Designing an antibody against the DIX domain of human DVL-1

The starting design is an antibody Fv, a pair of heavy-chain and light-chain variable domains, with no reliably predicted way of sitting on its target. That target is the DIX domain of human segment polarity protein dishevelled homolog DVL-1. Every structure and outcome here is computed, and none comes from measurement.

Target sequence: MAETKIIYHMDEEETPYLVKLPVAPERVTLADFKNVLSNRPVHAYKFFFKSMDQDFGVVKEEIFDDNAKLPCFNGRVVSWLVLAE

Starting design: VH: QVQLVQSGAEVKKPGASVKVSCKASGYTFTDYYMHWVRQAPGQGLEWMGYINTKNGDTKYHQNFKDRVTMTRDTSISTAYMELSRLRSDDTAVYYCARSLLDLSPIIDDIYWGQGTTVTVSS VL: DIVMSQSPSSLSASVGDRVTITCKSSQSYNKRRIYEGYLAWYQQKPGKSPKLLIYWVSYRASGVPDRFSGSGSGTDFTLTISSLQPEDFATYYCQQGSLRMTFGQGTKLEIK

The predicted pose of the binder on its target:
Amino acid sequence: MAETKIIYHMDEEETPYLVKLPVAPERVTLADFKNVLSNRPVHAYKFFFKSMDQDFGVVKEEIFDDNAKLPCFNGRVVSWLVLAE
Amino acid sequence: QVQLVQSGAEVKKPGASVKVSCKASGYTFTDYYMHWVRQAPGQGLEWMGYINTKNGDTKYHQNFKDRVTMTRDTSISTAYMELSRLRSDDTAVYYCARSLLDLSPIIDDIYWGQGTTVTVSS
Amino acid sequence: DIVMSQSPSSLSASVGDRVTITCKSSQSYNKRRIYEGYLAWYQQKPGKSPKLLIYWVSYRASGVPDRFSGSGSGTDFTLTISSLQPEDFATYYCQQGSLRMTFGQGTKLEIK
């Protein structure tokens, strides 16, 4: 059974949230993530993800393309949602 | 509970080699990188490299890459660091430290061994 | 290689003082789309292993008192101790990167 766990931080909230998606880690996209956030104004947020940079190692990187595959580590996606101004 | 227990102190002559071990317990060994960091007396922390404990791949700092070998034995959850052609300025405390293999823990997941003193003197 | 420069190299302070230690990286996180890179702060007492204080620039590690805080972005990072306690006299290191670790040279904090 294919599954991806997404742990996400909302803006300045201290406690992260967990959601599980029935999508394989190698196929999960930003659109898939937004889809499970139906009770939130997703268009009001910038979406940052734990990502690997060849120069800096682990970074928080913005992804805005709905079709982009999300970086996933051991079946987990880590994200930060930051209010856009 | 997580433990990283390192081998005991070593006294070596210049030109010799030393092999320090770091035995892990209390967690899944192959889920974590193992780093080696040393500290000369009165000096700061100096990163030497890491090993991916799952597949054995290594990355060494340029200053050490000709003399250091990092290995691991997954059957006994133990990492090793061997430094060859020792010289007096290799006298230091050598630490192992684990970090999460996926490199983005939600929590603070680094843990350090107790350190191994290596003294190189003629 | 990335170089981390800590300032000051040593500092004398009294119990109750506010203390600020800075680190400057030779490389910027100002690449397109990068919001934040990994930066940590450690405390080390003589004869002991380093103890993690702050990870990801500003998150306190488990069990670390709230008088310790981290901040910064780009190339400039700061550790602040808001009210110095007797047990805080130690050497402090910053560290950039999560795979290749780059340590600052350290800041020794001494009692005045």

Residues are numbered sequentially along each chain, not by an antibody convention. Each design is built on and compared with the parent, the best design so far.

1. Is the variant with heavy-chain Leu101→Met and light-chain Ile34→Arg/Tyr35→Lys/Glu36→Ile predicted to bind more strongly? Prediction: No, it appears comparable. The edits make CDR-L1 considerably more positive, but neither this design nor the parent settles into a dependable position, so there are no contacts to compare. The parent stays.

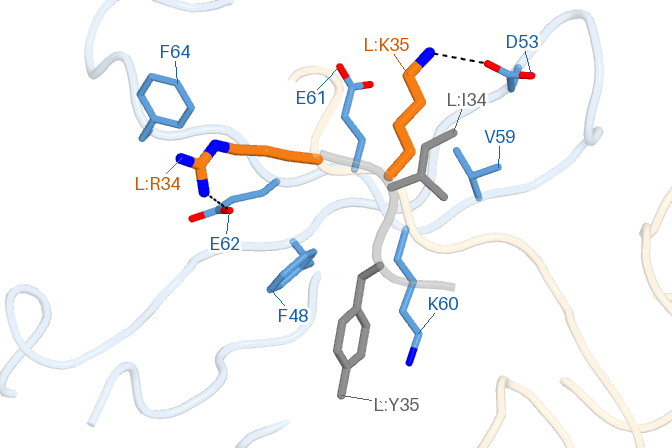
Light-chain Ile34→Arg/Tyr35→Lys, with old side chains in gray, new ones in orange, and target residues including Asp53, Glu61 and Glu62 in blue. Each close-up shows one of several predicted models, with close polar atoms joined by dashes; the text goes by what most predictions agree on, which may be fewer bonds.

2. For predicted binding, is heavy-chain Ile106→Val with light-chain Ile34→Arg/Tyr35→Lys an upgrade or a downgrade? Prediction: Neither; a sideways move. Adding these basic residues to CDR-L1 and trimming a CDR-H3 side chain leaves the antibody's placement unresolved. The edits are set aside.

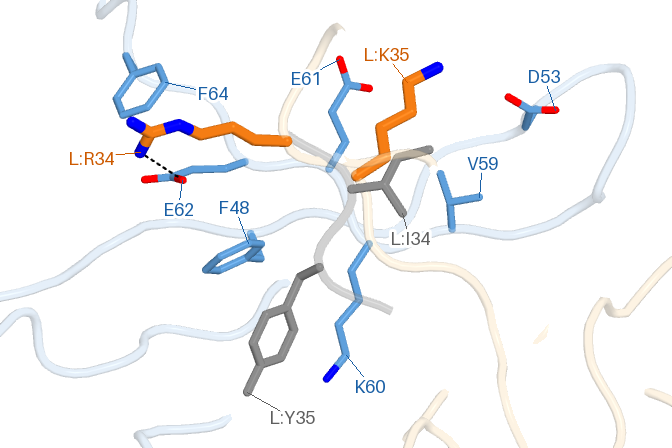
Light-chain Ile34→Arg/Tyr35→Lys with target residues including Asp53, Glu62 and Phe64.

3. With light-chain Ser28→Asp/Tyr29→Trp/Trp56→Tyr, does the modelled binder become less sticky? Prediction: Yes, less sticky. CDR-L1 gains an acid and a larger ring, while CDR-L2 gets a smaller ring. With the placement uncertain before and after, contacts cannot explain the decline. The starting design remains the parent.

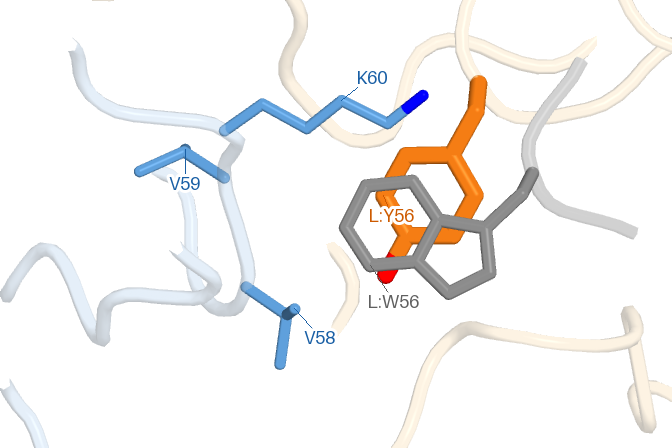
Light-chain Trp56→Tyr with target Val58, Val59 and Lys60.

4. Would heavy-chain Ile106→Val with light-chain Ile34→Arg/Tyr35→Lys/Glu36→Ile be a step backward? Prediction: No, a slight step forward. A defined interface now appears. Light-chain Arg34 packs against target Glu62 and Phe64, while light-chain Lys35 forms a salt bridge with target Asp53 and lies against target Val59 and Glu61. Light-chain Ile36 rests on target Phe48. The backbones of light-chain Arg34 and Ile36 hydrogen-bond to those of target Glu62 and Lys60, respectively, much as neighboring strands do. Heavy-chain Val106 makes no consistent contact. Only light-chain Glu36→Ile separates this from design 2, suggesting that a hydrophobic side chain suits target Phe48 better than an acid, although design 1 carries that edit without benefit. This becomes the parent.

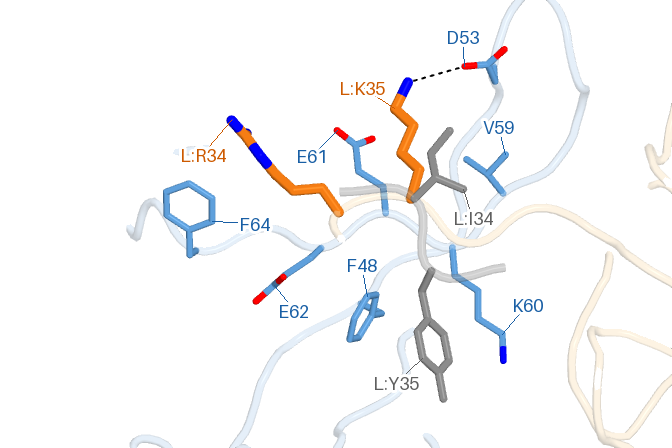
Light-chain Ile34→Arg/Tyr35→Lys with target Phe48, Asp53, Val59 through Glu62, and Phe64.

5. If we introduce light-chain Trp56→Lys/Ser98→His/Leu99→Gln, should we expect improvement? Prediction: No, expect a decline. In the parent, light-chain Trp56 lies across target Val58, Val59 and Lys60, light-chain Ser98 hydrogen-bonds to the target Val58 backbone, and light-chain Leu99 meets target Gly57. The edited antibody can no longer be placed reliably. Losing hydrophobic surface and putting a positive charge near target Lys60 are plausible causes, but no edit is isolated. The parent stands.

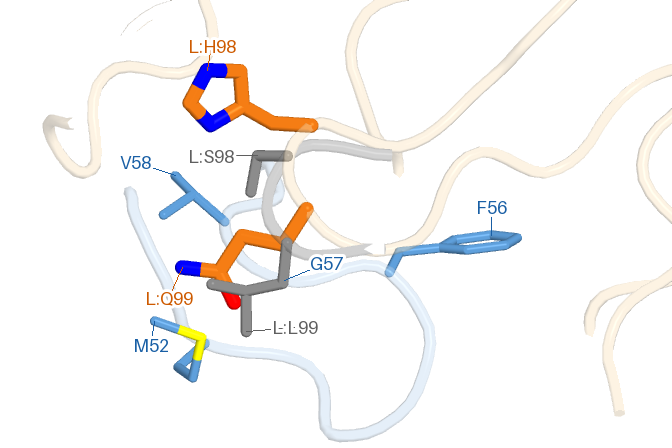
Light-chain Ser98→His/Leu99→Gln with target Met52, Phe56, Gly57 and Val58.

6. In what direction, if any, would heavy-chain Asp102→Val with light-chain Trp56→Phe/Gly97→Trp move computed binding? Prediction: Downward. The placement again becomes uncertain. Heavy-chain Asp102 forms salt bridges with target Lys50 and Arg76, which valine cannot replace. Phenylalanine offers less surface than light-chain Trp56 for covering target Val58 through Lys60, and tryptophan may crowd the spot where light-chain Gly97 grazes target Phe56. Any of these could contribute, and none is kept.

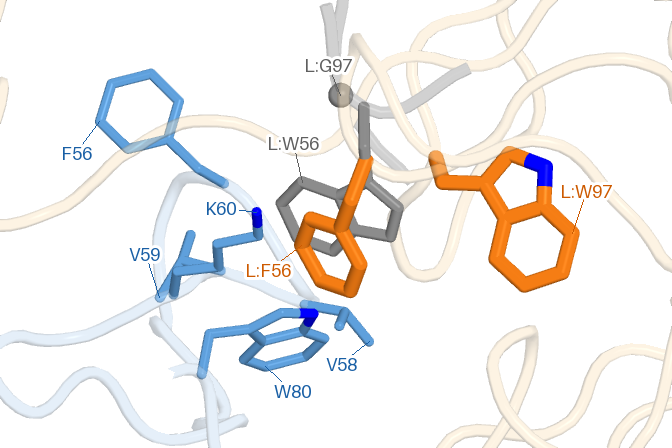
Light-chain Trp56→Phe/Gly97→Trp with target Phe56, Val58, Val59, Lys60 and Trp80.

7. Is the light-chain Tyr29→Leu/Lys35→Tyr/Tyr38→Trp/Ser98→Thr variant predicted to bind more strongly? Prediction: No, it appears comparable. Light-chain Leu29 still meets target Phe56, and light-chain Trp38, like the tyrosine, only brushes target Val58. Light-chain Tyr35 trades the salt bridge to target Asp53 for packing. Light-chain Thr98 keeps the hydrogen bond to target Val58 and adds packing there, while heavy-chain Leu103 gains contact with target Arg76 and Val78. Gains and losses may cancel. The parent is unchanged.

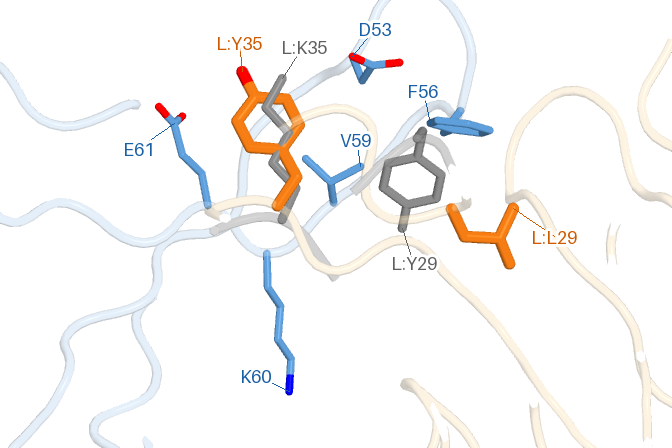
Light-chain Tyr29→Leu/Lys35→Tyr with target Asp53, Phe56 and Val59 through Glu61.

8. For predicted binding, is light-chain Ser98→Thr alone an upgrade or a downgrade? Prediction: An upgrade. Threonine preserves serine's hydrogen bond to the target Val58 backbone and adds a backbone-to-backbone bond with target Phe56, which light-chain Gln96 now also contacts. Its branched side chain may steady CDR-L3 in a shape suited to this strand. The result also suggests that the other edits in design 7 together offset its benefit. The edit is carried forward.

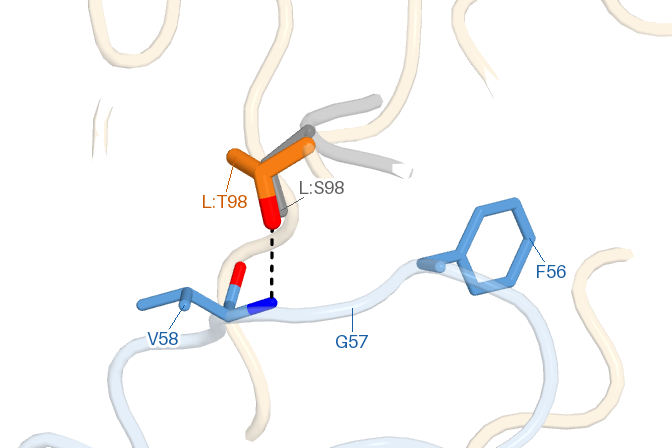
Light-chain Ser98→Thr with target Phe56, Gly57 and Val58.

9. With light-chain Gln96→Tyr, does the modelled binder become less sticky? Prediction: No, about equally sticky. Tyrosine gives up glutamine's contact with target Phe56. Light-chain Thr98 loses its backbone bond to that residue, and light-chain Arg34 leaves target Phe64. In possible compensation, heavy-chain Leu103 reaches target Phe73, and heavy-chain Ile107 reaches target His9 and Val78. The parent stays.

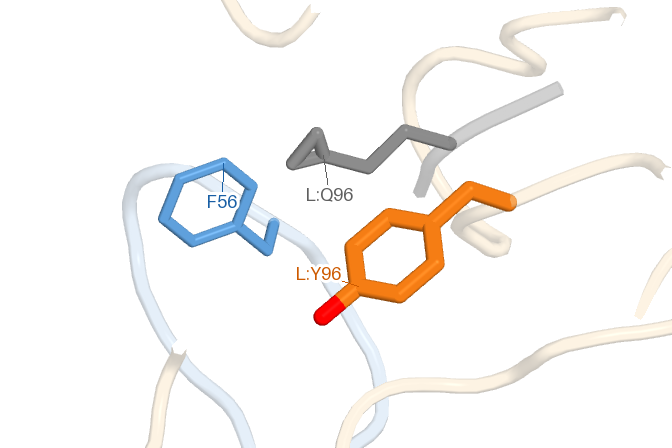
Light-chain Gln96→Tyr with target Phe56.

10. Would heavy-chain Leu101→Gln be a step backward? Prediction: No, more like standing still. Leucine's backbone hydrogen bond to target Lys50 disappears, and glutamine only skims target Lys50 and Val58. Heavy-chain Asp102 picks up a similar bond, perhaps making up the loss. Light-chain Gln27 gains packing against target Phe56, but light-chain Arg34 approaches the like charge of target Lys46. The edit is not retained.

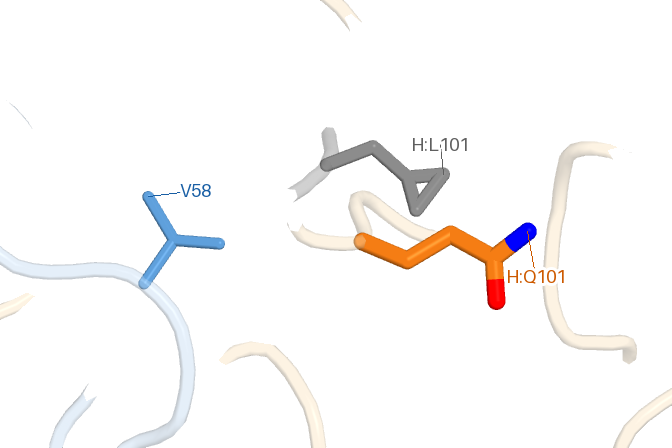
Heavy-chain Leu101→Gln with target Val58.

11. If we introduce heavy-chain Leu100→Pro/Asp109→Glu and light-chain Tyr38→Trp, should we expect improvement? Prediction: Yes, improvement is expected. The edited residues themselves touch little. Heavy-chain Pro100 newly grazes target Val58, light-chain position 38 continues to do so, and heavy-chain position 109 has no lasting contact either way. However, heavy-chain Leu103 gains packing against target Lys50, Ser51 and Met52. The edits may reshape CDR-H3 favorably, though none can be credited alone. All three enter the parent.

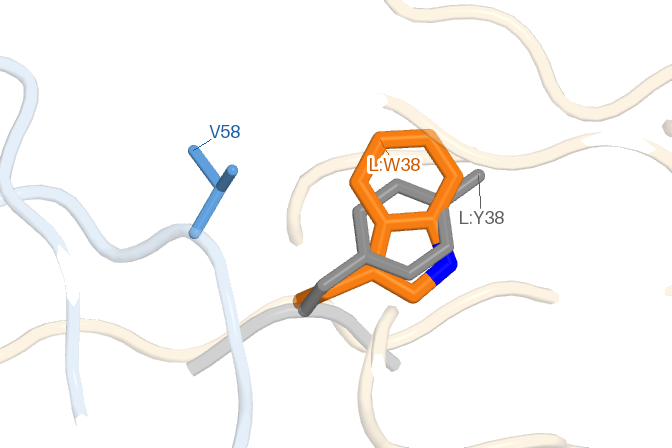
Light-chain Tyr38→Trp with target Val58.

12. In what direction, if any, would heavy-chain Pro105→Glu with light-chain Asn30→Ser/Lys31→Gly move computed binding? Prediction: Upward. Heavy-chain Pro105 only brushes target Lys50 and Val78, whereas glutamate makes a backbone hydrogen bond to target Lys50. Neither light-chain position contacts the target consistently, before or after. Heavy-chain Pro100 now packs against target Val58, and heavy-chain Ser104 against target Arg76. Heavy-chain Asp102 exchanges contact with target Phe73 for a hydrogen bond to target Asn74. Removing proline may let CDR-H3 settle closer, though the light-chain edits could also matter. This becomes the parent.

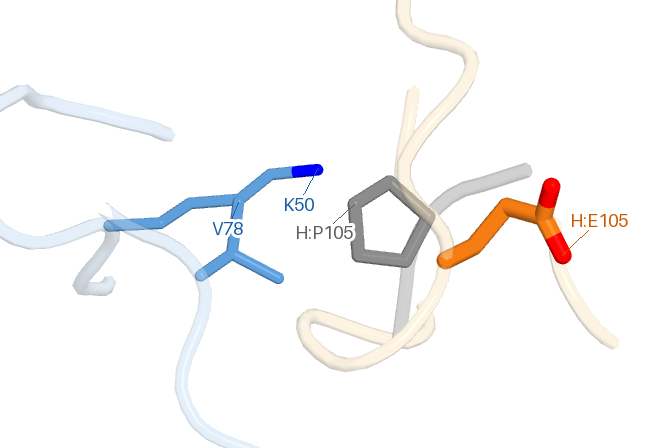
Heavy-chain Pro105→Glu with target Lys50 and Val78.

13. Is the heavy-chain Ile107→Asn variant predicted to bind more strongly? Prediction: Yes, it appears to. Neither residue holds a steady contact with the target, so contacts do not explain the gain. A polar side chain may simply suit this part of the loop better. The edit is carried forward.

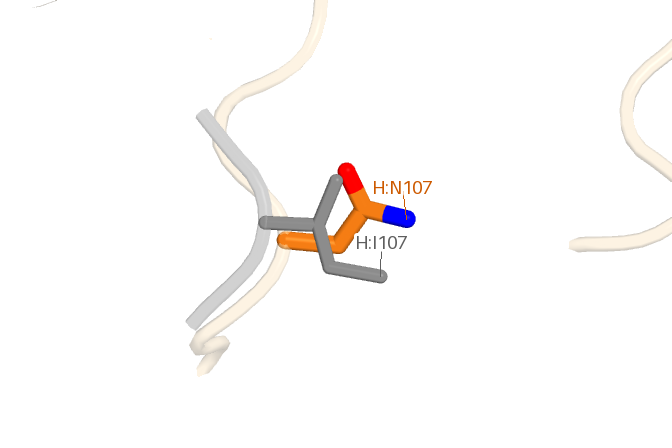
Heavy-chain Ile107→Asn, with no target residue near enough to draw.

14. For predicted binding, is heavy-chain Glu105→Ser/Val106→Ile with light-chain Arg34→Phe an upgrade or a downgrade? Prediction: A downgrade. Light-chain Phe34 retains the backbone bond to target Glu62 and the packing against target Phe64, but loses the salt bridge that the parent's arginine makes with target Glu62. Light-chain Lys35 also leaves target Glu61, and heavy-chain Leu103 leaves target Phe73. Heavy-chain Ser105 keeps the backbone bond to target Lys50, heavy-chain Ile106 adds target Val78 to the existing contact with target Ile7, and light-chain Ser58 and Thr98 gain hydrogen bonds to target Glu12 and Phe56, respectively. The lost salt bridge is a plausible cause, but it is not tested alone. The parent stays.

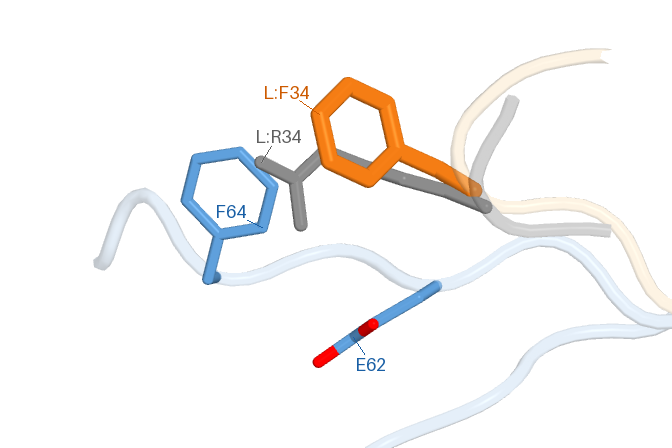
Light-chain Arg34→Phe with target Glu62 and Phe64.

Design 13 is the best overall. It is predicted to be far better than the start, with moderate confidence in its modelled interface. It carries heavy-chain Leu100→Pro/Pro105→Glu/Ile106→Val/Ile107→Asn/Asp109→Glu and light-chain Asn30→Ser/Lys31→Gly/Ile34→Arg/Tyr35→Lys/Glu36→Ile/Tyr38→Trp/Ser98→Thr.

Final design: VH: QVQLVQSGAEVKKPGASVKVSCKASGYTFTDYYMHWVRQAPGQGLEWMGYINTKNGDTKYHQNFKDRVTMTRDTSISTAYMELSRLRSDDTAVYYCARSPLDLSEVNDEIYWGQGTTVTVSS VL: DIVMSQSPSSLSASVGDRVTITCKSSQSYSGRRRKIGWLAWYQQKPGKSPKLLIYWVSYRASGVPDRFSGSGSGTDFTLTISSLQPEDFATYYCQQGTLRMTFGQGTKLEIK

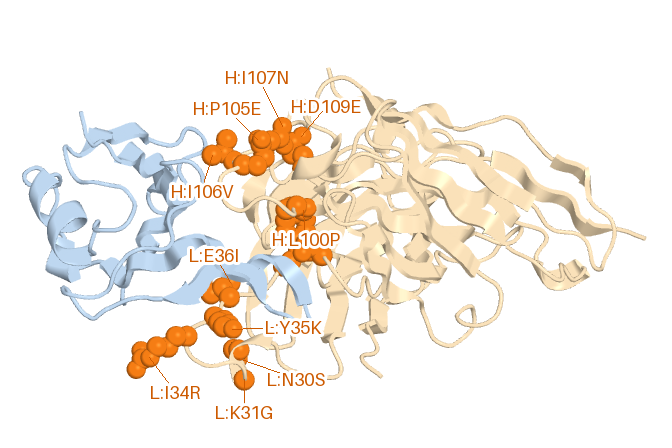
The whole final complex, with the target in pale blue, the binder in pale orange, and side chains that differ from the start as orange spheres.

The predictions favor a binder that pairs its backbone with the target strand from Phe56 to Glu62, here through light-chain Arg34, Ile36, Thr98 and Leu99. At light-chain position 98, threonine is preferred over serine. Hydrophobic side chains flank these bonds: light-chain Ile36 on target Phe48, light-chain Tyr29 and Leu99 on target Phe56, and the large ring of light-chain Trp56 across target Val58 through Lys60 and Trp80. Basic side chains meet the nearby acids, with light-chain Arg32 and Lys35 at target Asp53 and light-chain Arg34 at target Glu62.

In CDR-H3, the predictions favor an acid, heavy-chain Asp108, facing target Lys50, and a small polar residue, heavy-chain Ser104, bonding to target Asn74 and Arg76. Nonpolar heavy-chain Pro100, Leu103 and Val106 cover target Val58, Met52 and Ile7, respectively. Residues without steady contact also count, as heavy-chain Asn107 shows. The predictions disfavor combinations that replace light-chain Trp56, put bulkier or more polar residues at light-chain positions 97 to 99, or remove the charge of heavy-chain Asp102 or light-chain Arg34, though each of these cautions rests on edits made in groups.